# Designing a minibinder against YgjH

An arginine on a loop of the tRNA-binding protein YgjH offers a binder two kinds of handhold: a positively charged side chain and a backbone available for hydrogen bonds. The same site includes a lysine, a methionine-bearing hydrophobic patch and an acidic stretch.

Target sequence: METVAYADFARLEMRVGKIVEVKRHENADKLYIVQVDVGQKTLQTVTSLVPYYSEEELMGKTVVVLCNLQKAKMRGETSECMLLCAETDDGSESVLLTPERMMPAGVRVV

The starting minibinder has 91 residues and meets the site mainly through helix 2, helix 3 and the loop that follows.

Starting design: GRETRRERRERKRRQRAILEELERLIERHLREEGNDTPLADNPYFRPVRHMKAGVEQNSNAAFLRAADALLDAADDDATELREVLRAVLAQ

Predicted starting complex, target first:
Amino acid sequence: METVAYADFARLEMRVGKIVEVKRHENADKLYIVQVDVGQKTLQTVTSLVPYYSEEELMGKTVVVLCNLQKAKMRGETSECMLLCAETDDGSESVLLTPERMMPAGVRVV
Amino acid sequence: GRETRRERRERKRRQRAILEELERLIERHLREEGNDTPLADNPYFRPVRHMKAGVEQNSNAAFLRAADALLDAADDDATELREVLRAVLAQ
């Protein structure tokens, strides 16, 4: 098992977020473009959640966000963060992580 | 009919070879775009992981579903990658 130093883990900025906007990607059938409030700012992510969630299910959802990813383009759209999921190896199921109890957007995940 | 043990083994070998070729094409495309930064949820990372699982589980359905997702995520100008994926899905 490969190990990770705590200092490496500590560099990750993970926060509770709230989804405030969801739209389908115009040219990709399985991608959403999502705006996530992470407390003091809103970040955009491009994520392959169409097979797993409807827009209605995603709107307002509390999620766990890795906030400090380097930006990437995905099918021409900028992705600034990642929503954490528990996911089967073959992708048959993918489920968003959320705090078990109510927590506001911006709270650090450790 | 039910697939024999030999047929399952041959499919697994074939799908593993296809996956290796797809990985080379993805790596080349990303390098040509100047994108050699390993980012979580790169649009190719999850579909490739799902395809690997399909091969390991000997599940043709999982393999093809992941190939479809990879094609959906592939940049329009990743021409060779897209062509191979279309051929895989046409079977």
């Amino acid at each position: 098992m490969e190990t990770v130093a705590y200092a490496d883990f500590a560099r990750l900025e993970m926060r509770v977020g709230k989804i405030v906007e969801v739209k389908r990607h115009e040219n990709a059938d399985k991608l959403y473009i999502v705006q996530v409030d992470v407390g003091q700012k809103t970040l955009q992510t491009v994520t392959s959640l169409v097979p797993y969630y409807s827009e209605e299910e995603l709107m307002g959802k509390t999620v766990v966000v890795l906030c400090n990813l380097q930006k990437a383009k995905m099918r021409g759209e900028t992705s600034e963060c990642m929503l954490l999921c528990a996911e089967t190896d073959d992708g048959s199921e993918s489920v968003l992580l959320t705090p078990e109890r109510m927590m506001p957007a911006g709270v650090r995940v450790v | 009919g039910r697939e024999t043990r030999r047929e399952r083994r041959e499919r697994k070998r074939r799908q593993r070879a296809i996956l290796e070729e797809l990985e080379r094409l993805i790596e080349r495309h990303l390098r040509e775009e100047g994108n050699d930064t390993p980012l979580a949820d790169n649009p190719y990372f999850r579909p490739v992981r799902h395809m690997k699982a399909g091969v390991e589980q000997n599940s043709n359905a999982a393999f093809l579903r992941a190939a479809d997702a990879l094609l959906d995520a592939a940049d329009d100008d990743a021409t060779e990658l897209r062509e191979v994926l279309r051929a895989v899905l046409a079977q």

Every structure and binding outcome here is predicted by computer, not measured. A script chooses the substitutions, applying each set to the best design so far, the incumbent.

## Design 1: Pro43→Trp, Arg49→Lys, Ala74→Leu

On binder helix 2, Pro43 rests against target Met74, and Arg49 forms salt bridges with target Glu87 and Asp89. The binder's loop residue Ala74 makes a backbone hydrogen bond to target Arg75. What does replacing all three do?

Result: The set is predicted to be harmless, with no real gain, so the starting design stays. The pose shifts, Trp43 meets target Met82, Lys49 only grazes Asp89, and Leu74 keeps the backbone bond. New packing may offset the lost salt bridges.

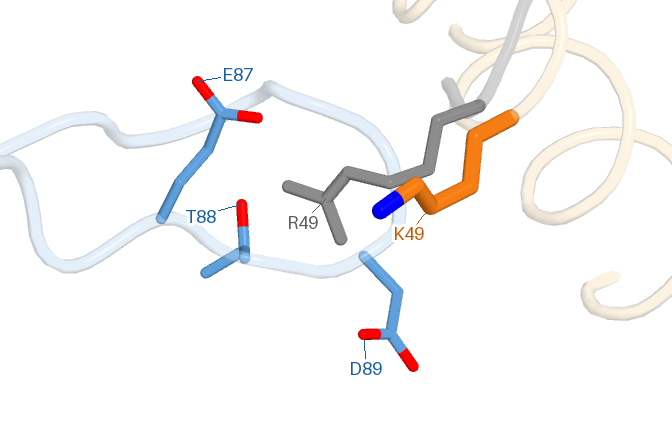
Arg49→Lys, with the old side chain gray, the new one orange, and target Glu87, Thr88 and Asp89 blue. These views use one predicted model apiece and draw its polar contacts as dashes; the text goes by what most predictions agree on, which may be fewer bonds.

## Design 2: Asp41→Glu, Asp75→His, Asp76→Asn

Binder Asp41, on helix 2, has no steady target contact. In the binder's loop, Asp75 brushes target Arg75 and Asp76 forms a salt bridge with it. Do these aspartates matter?

Result: The design is predicted to bind far worse. Glu41 and His75 hardly reach the target, and Asn76 offers Arg75 only a hydrogen bond. Removing negative charge beside the arginine is a likely cause, though no substitution is isolated.

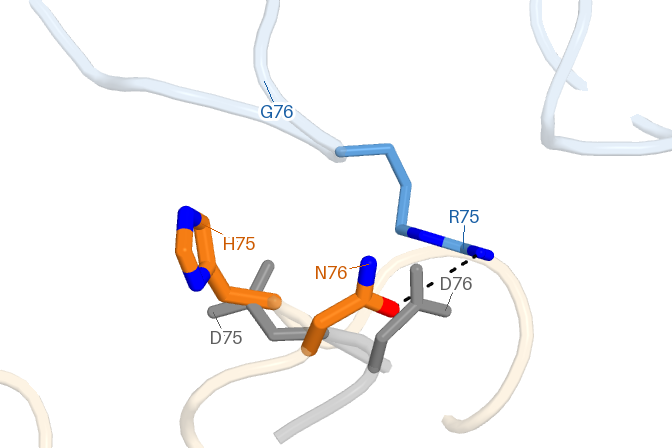
Asp75→His and Asp76→Asn beside target Arg75 and Gly76.

## Design 3: His50→Arg

His50, on binder helix 2, hydrogen-bonds to target Glu87 and lies against Asp90 and Gly91. Does arginine suit this acidic stretch?

Result: The substitution is predicted to be very harmful. Arg50 gains a salt bridge to Glu87, but binder Arg46 loses its own. The arginines may be competing for one carboxylate.

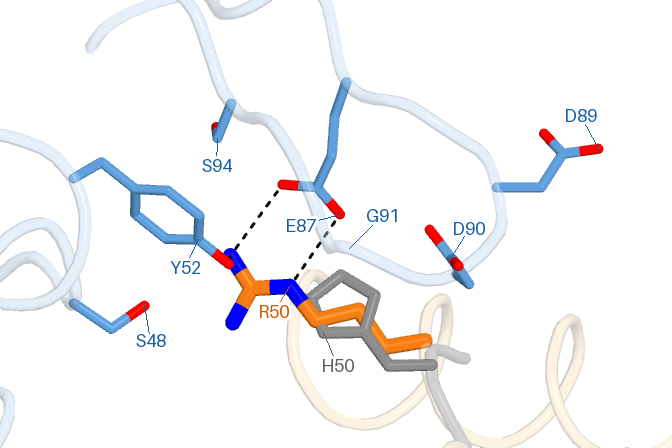
His50→Arg among target residues including Glu87, Asp90 and Gly91.

## Design 4: Glu33→Asn, Pro43→Phe, Val48→Tyr

Binder Glu33 (helix 1) and Val48 (helix 2) make no steady target contact, while Pro43 touches target Met74. How does this combination fare?

Result: It is predicted to bind better and becomes the incumbent. Phe43 spans target Met74 and Met82, although binder Arg49 loses its salt bridges. Asn33 and Tyr48 stay off the interface. Aromatic rings pack well against methionine, making Phe43 a plausible contributor, but the gain belongs to the whole set.

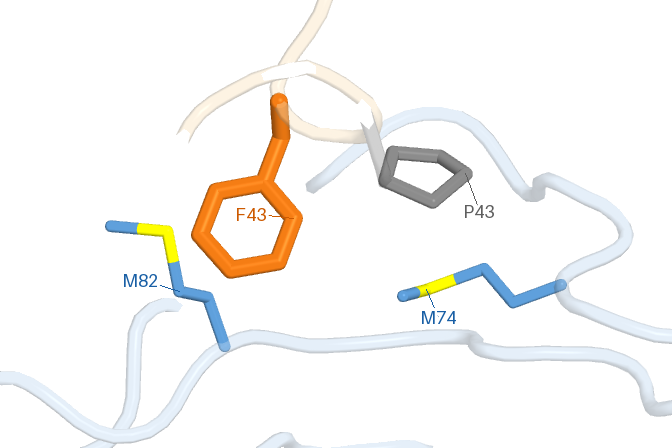
Pro43→Phe with target Met74 and Met82, the old binder laid onto the new pose.

## Design 5: Arg65→Ser

From binder helix 3, Arg65 pairs with the charge of target Asp90, hydrogen-bonds to its backbone and leans on Ser92. What happens with a small polar residue here?

Result: Predicted binding is worse. Ser65 has no steady target contact, and bonds regained by binder Arg46 and Arg49 apparently cannot compensate. Serine probably lacks the necessary reach and charge.

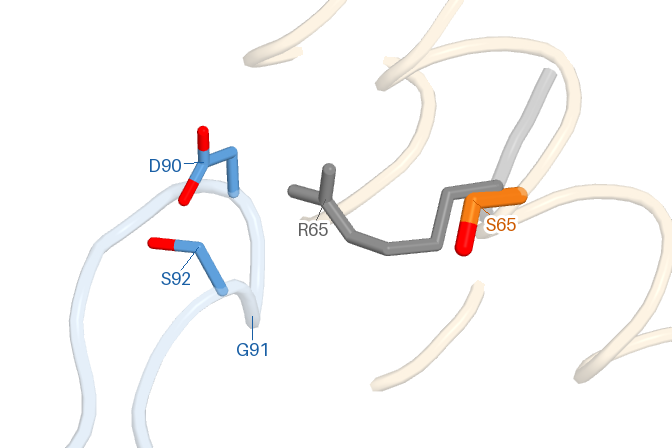
Arg65→Ser opposite target Asp90, Gly91 and Ser92.

## Design 6: Asp72→His

Asp72, on binder helix 3, nestles against target Ala28, Asp29 and Lys30, hydrogen-bonding to the backbone of the latter two despite Asp29's like charge. Its own backbone bonds to target Arg75. How does histidine compare?

Result: This design is predicted to bind far worse. The pose shifts, and His72 keeps only the packing against Lys30 and the bond to Arg75. Aspartate's grip on the target backbone seems to outweigh any repulsion.

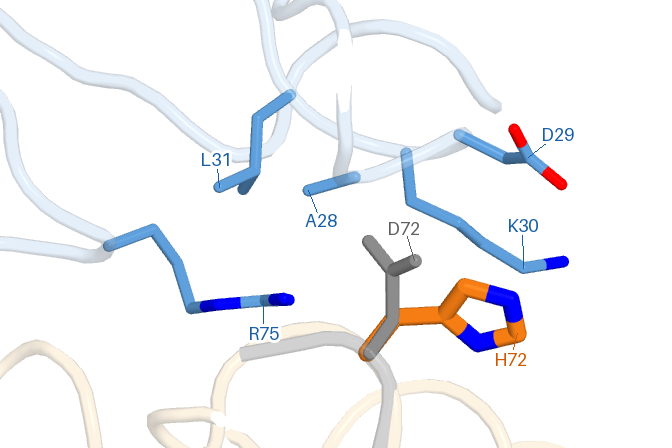
Asp72→His beside target Ala28 through Leu31 and Arg75.

## Design 7: Ala69→Ser

Ala69, on binder helix 3, only grazes target Lys30 in the incumbent. What does adding a hydroxyl do?

Result: It is predicted to be helpful, and this design becomes the incumbent. Ser69 hydrogen-bonds to Lys30. Elsewhere, binder Asn35 bonds to the backbone of target Lys73, while binder Thr37 and Leu39 settle against target Gln70 and Leu69. The short polar link may seat the whole binder more snugly.

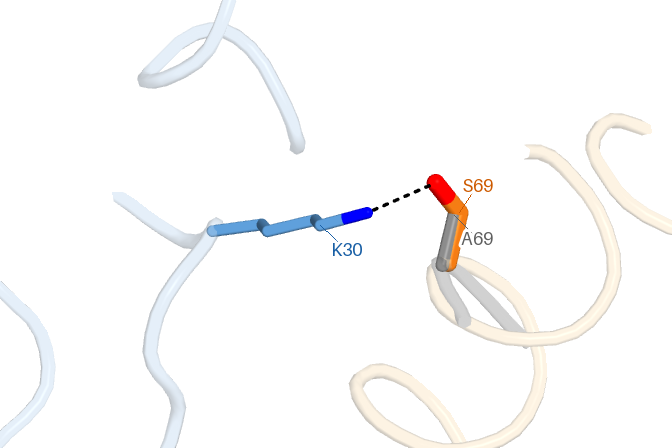
Ala69→Ser next to target Lys30.

## Design 8: Asn35→Phe, Ala40→Leu, Phe43→Ile

Asn35, in a binder loop, bonds to the backbone of target Lys73. On helix 2, Ala40 skims target Ala72, and Phe43 now contacts target Leu31, Val46 and Met74. Does a different hydrophobic arrangement help?

Result: The set is predicted to be harmful. Leu40 packs against Ala72, but Phe35 loses the hydrogen bond and Ile43 retains only Met74. Isoleucine may cover the patch less fully than a ring.

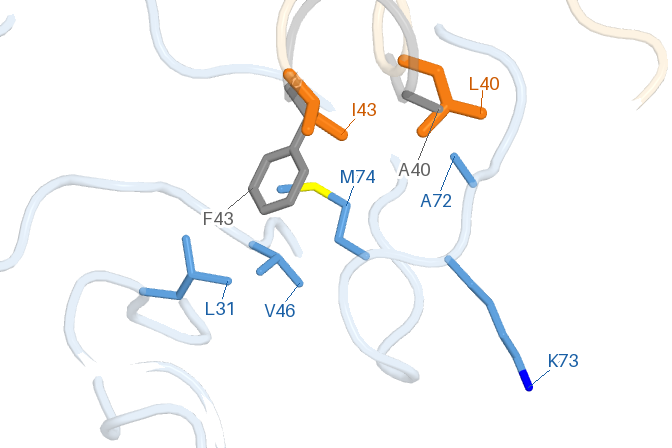
Phe43→Ile and Ala40→Leu near target Leu31, Val46, Ala72 and Met74.

## Design 9: Asp68→Asn, Asp72→Asn, Ala74→Asn

On binder helix 3, Asp68 forms a salt bridge with target Lys30, and Asp72 holds the backbone there. Binder Ala74 bonds to target Arg75. Can asparagine fill these roles?

Result: The design is predicted to bind far worse, and it cannot be placed reliably on the target. That leaves no contacts to interpret, though losing negative charge near Lys30 is a reasonable suspect.

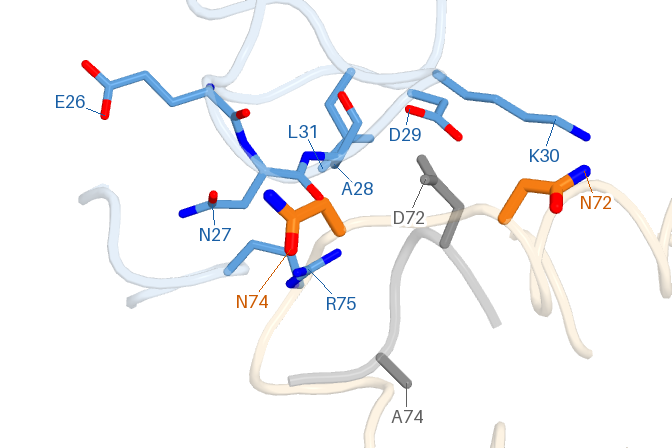
Asp72→Asn and Ala74→Asn laid onto the earlier design's pose, near target Asp29, Lys30 and Arg75.

## Design 10: Ala73→Val

Ala73, on binder helix 3, lightly touches target Arg75. Does a branched side chain change anything?

Result: Predicted binding is about the same, so design 7 remains the incumbent. Val73 merely brushes target Leu31 and Arg75, probably too lightly to matter.

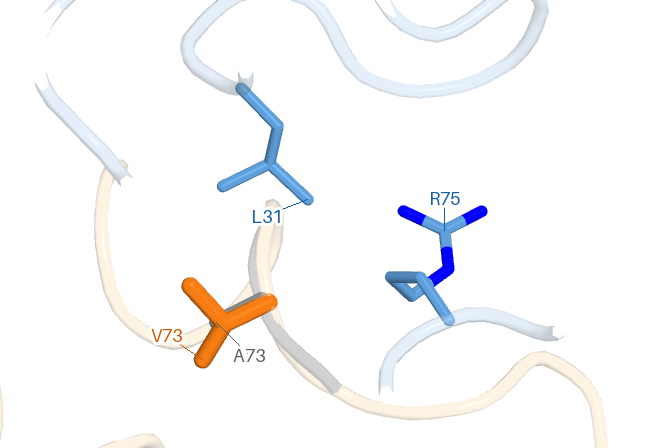
Ala73→Val with target Leu31 and Arg75.

## Design 11: His29→Tyr

His29 sits on binder helix 1 without steady target contact. Will tyrosine make a difference?

Result: The substitution is predicted to be harmful. Tyr29 also stays off the target, yet binder Asn35, Thr37 and Leu39 lose contacts. The effect may be indirect, and the contacts do not explain how it arises.

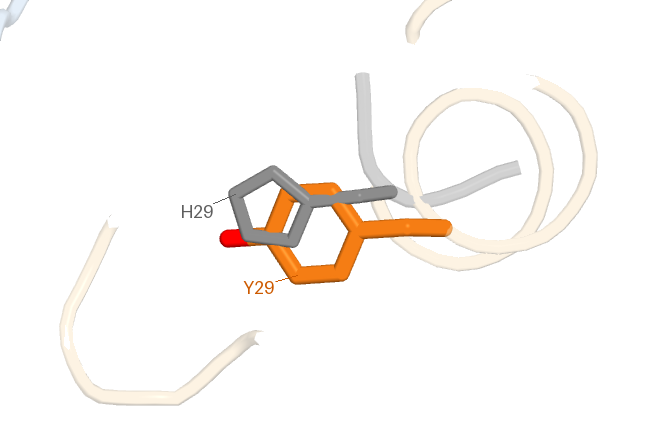
His29→Tyr, with no target residue close enough to draw.

## Design 12: Leu39→Met, Ala53→Phe, Asp68→Glu

On binder helix 2, Leu39 lies against target Leu69, Ser79, Glu80 and Cys81, and Ala53 against target Asp89 and Asp90. Binder Asp68 pairs with target Lys30. What do longer side chains bring?

Result: This design is predicted to bind worse. All three positions keep their partners, and Met39 adds target Met74, but binder Gln57 and Arg65 lose contacts around Asp90. Bulky Phe53 may crowd that loop.

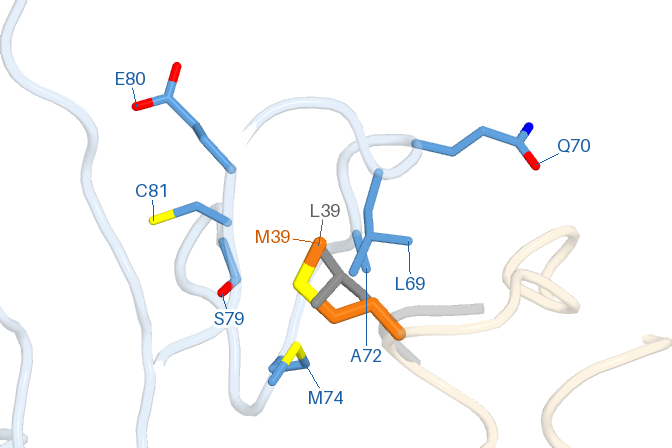
Leu39→Met among target residues including Leu69, Met74, Ser79 and Cys81.

## Design 13: Leu39→Phe, Arg46→Lys, Ala74→Asn

Arg46, on binder helix 2, forms a salt bridge with target Glu87 and a hydrogen bond with Ser94. Binder Leu39 sits by target Leu69 and Ser79 through Cys81, while binder Ala74 bonds to target Arg75. How do their replacements do?

Result: They are predicted to be very harmful together. Lys46 keeps the salt bridge but loses Ser94, Phe39 retains only Leu69 and Ser79, and Asn74 scarcely touches Arg75. Binder Ser69 also loses its bond to target Lys30. These losses probably add up.

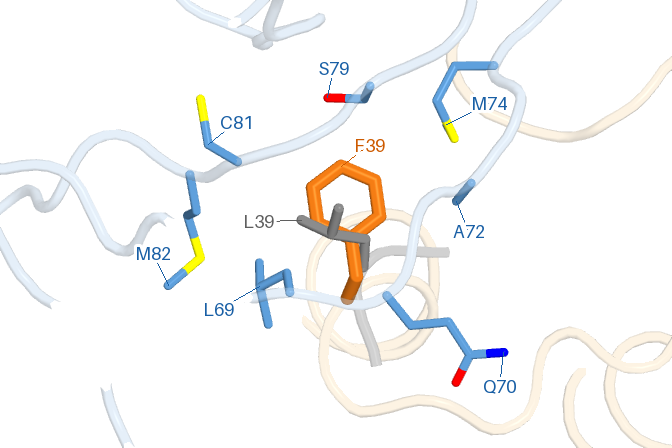
Leu39→Phe near target Leu69, Met74, Ser79 and Cys81.

## Design 14: Asn42→Trp, Gln57→Val, Asp72→Tyr

On binder helix 2, Asn42 grazes target Met82 and Gln57 rests on target Asp90. Binder Asp72 grips the target backbone at Asp29 and Lys30. What if all three become more hydrophobic?

Result: Predicted binding is far worse, and no dependable bound arrangement emerges. Losing Asp72 could be enough, as design 6 suggests, but the other substitutions may contribute.

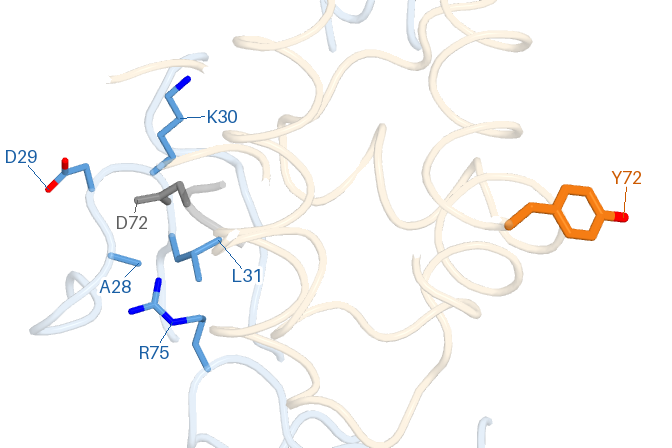
Asp72→Tyr laid onto the earlier design's pose, beside target Ala28 through Leu31 and Arg75.

## Design 15: Ala40→Asn, Arg46→Leu, Arg65→Gln

Binder Ala40 skims target Ala72, while binder Arg46 and Arg65 pair with target Glu87 and Asp90. Can neutral side chains stand in?

Result: The design is predicted to bind far worse. The binder shifts, leaving Asn40 without steady contact, Leu46 just reaching Glu87 and Gln65 brushing target Lys30. The acidic stretch likely needs its positive partners.

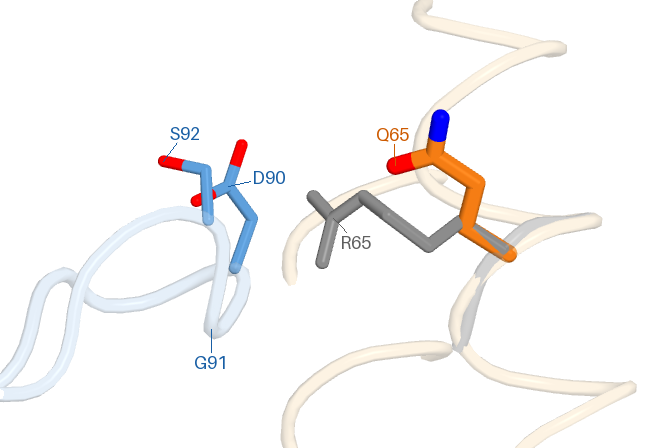
Arg65→Gln with target Asp90, Gly91 and Ser92.

## Design 16: Asn35→Asp, Leu39→Trp, Asn42→Val

Binder Asn35 bonds to target Lys73, Leu39 fits beside target Leu69 and Ser79 through Cys81, and Asn42 grazes target Met82. How does this end of the interface respond?

Result: The set is predicted to be harmful. Trp39 contacts target Leu69, Ala72 and Met82 and bonds to the backbone of Gln70, but leaves the Ser79 stretch. Asp35 loses its hold, and Val42 stays marginal. The new contacts apparently do not repay those lost.

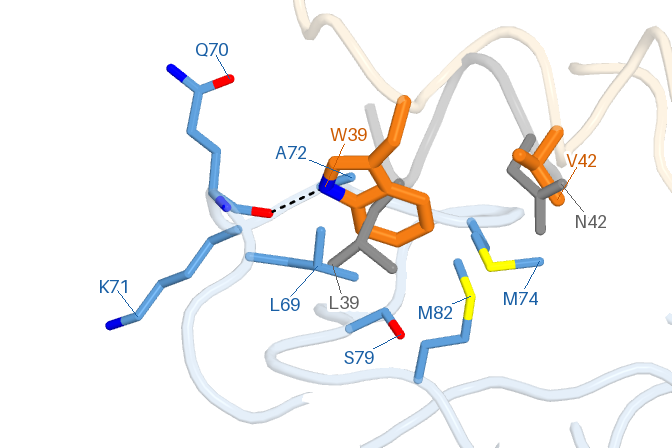
Leu39→Trp and Asn42→Val near target Leu69, Gln70, Ala72 and Met82.

## Design 17: Ser69→Gln

Binder Ser69 hydrogen-bonds to target Lys30. What does a longer polar side chain do?

Result: Glutamine is predicted to be very harmful. It lies against Lys30 and bonds to target Tyr52 instead, while binder Asn35, Thr37 and Leu39 lose contacts. Its length may disturb the seating that serine allows.

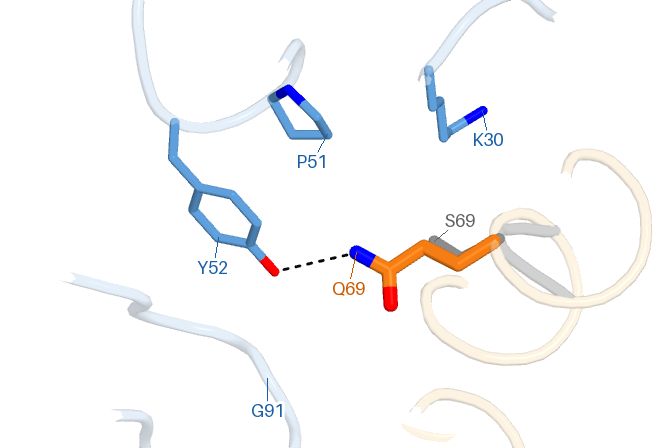
Ser69→Gln with target Lys30, Pro51, Tyr52 and Gly91.

## Design 18: Ala74→Thr

The binder's loop residue Ala74 bonds to target Arg75 through its backbone. Does its side chain matter?

Result: This design is predicted to bind far worse. Thr74 loses the bond, and binder Asn35, Leu39 and Phe43 shed contacts too. Leucine kept the bond in design 1, so size alone is an unlikely cause. Threonine, like asparagine, may favor a different loop shape.

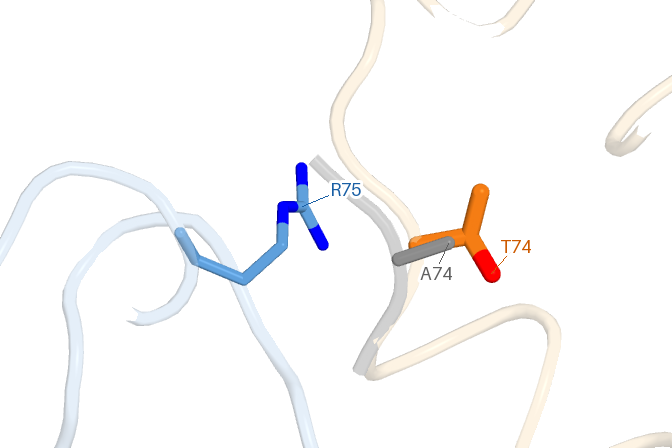
Ala74→Thr beside target Arg75.

## The final design: Glu33→Asn, Pro43→Phe, Val48→Tyr, Ala69→Ser

Design 7 is the overall best, carrying the substitutions of design 4 plus Ser69. It is predicted to bind far better than the start, and its interface is modelled with confidence.

Final sequence: GRETRRERRERKRRQRAILEELERLIERHLRENGNDTPLADNFYFRPYRHMKAGVEQNSNAAFLRAADSLLDAADDDATELREVLRAVLAQ

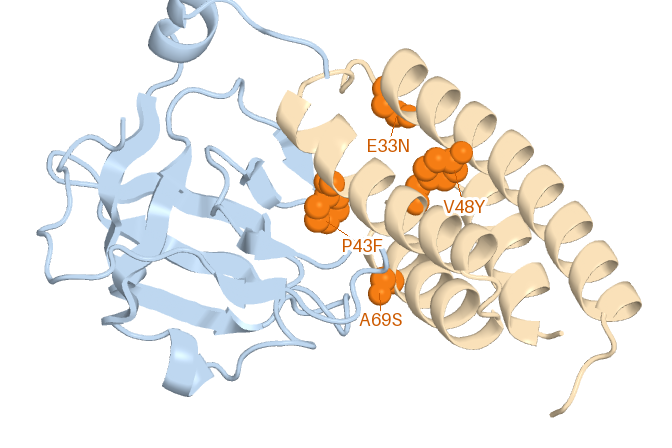
The whole final complex, with the target pale blue, the binder pale orange and side chains that differ from the start as orange spheres.

## What YgjH wants from a binder

Around target Lys30 and Arg75, the predictions favor short acidic and polar binder residues: Asp68 and Asp76 for salt bridges, Asp72 to grip the backbone and Ser69 for a close hydrogen bond. Ala74 preserves the backbone link to Arg75.

At the target's acidic stretch, they favor binder Arg46 and Arg65, which combine charge with hydrogen bonding, alongside His50 and a small Ala53. On the hydrophobic surface around target Leu69 and Met74, they favor binder Leu39 and Phe43, though that evidence comes only from combined substitutions.

The predictions argue against neutralizing the charged anchors, adding arginine at binder position 50, lengthening Ser69 or putting a small polar residue at binder position 74. They also suggest weighing each new contact against what is lost elsewhere on the interface.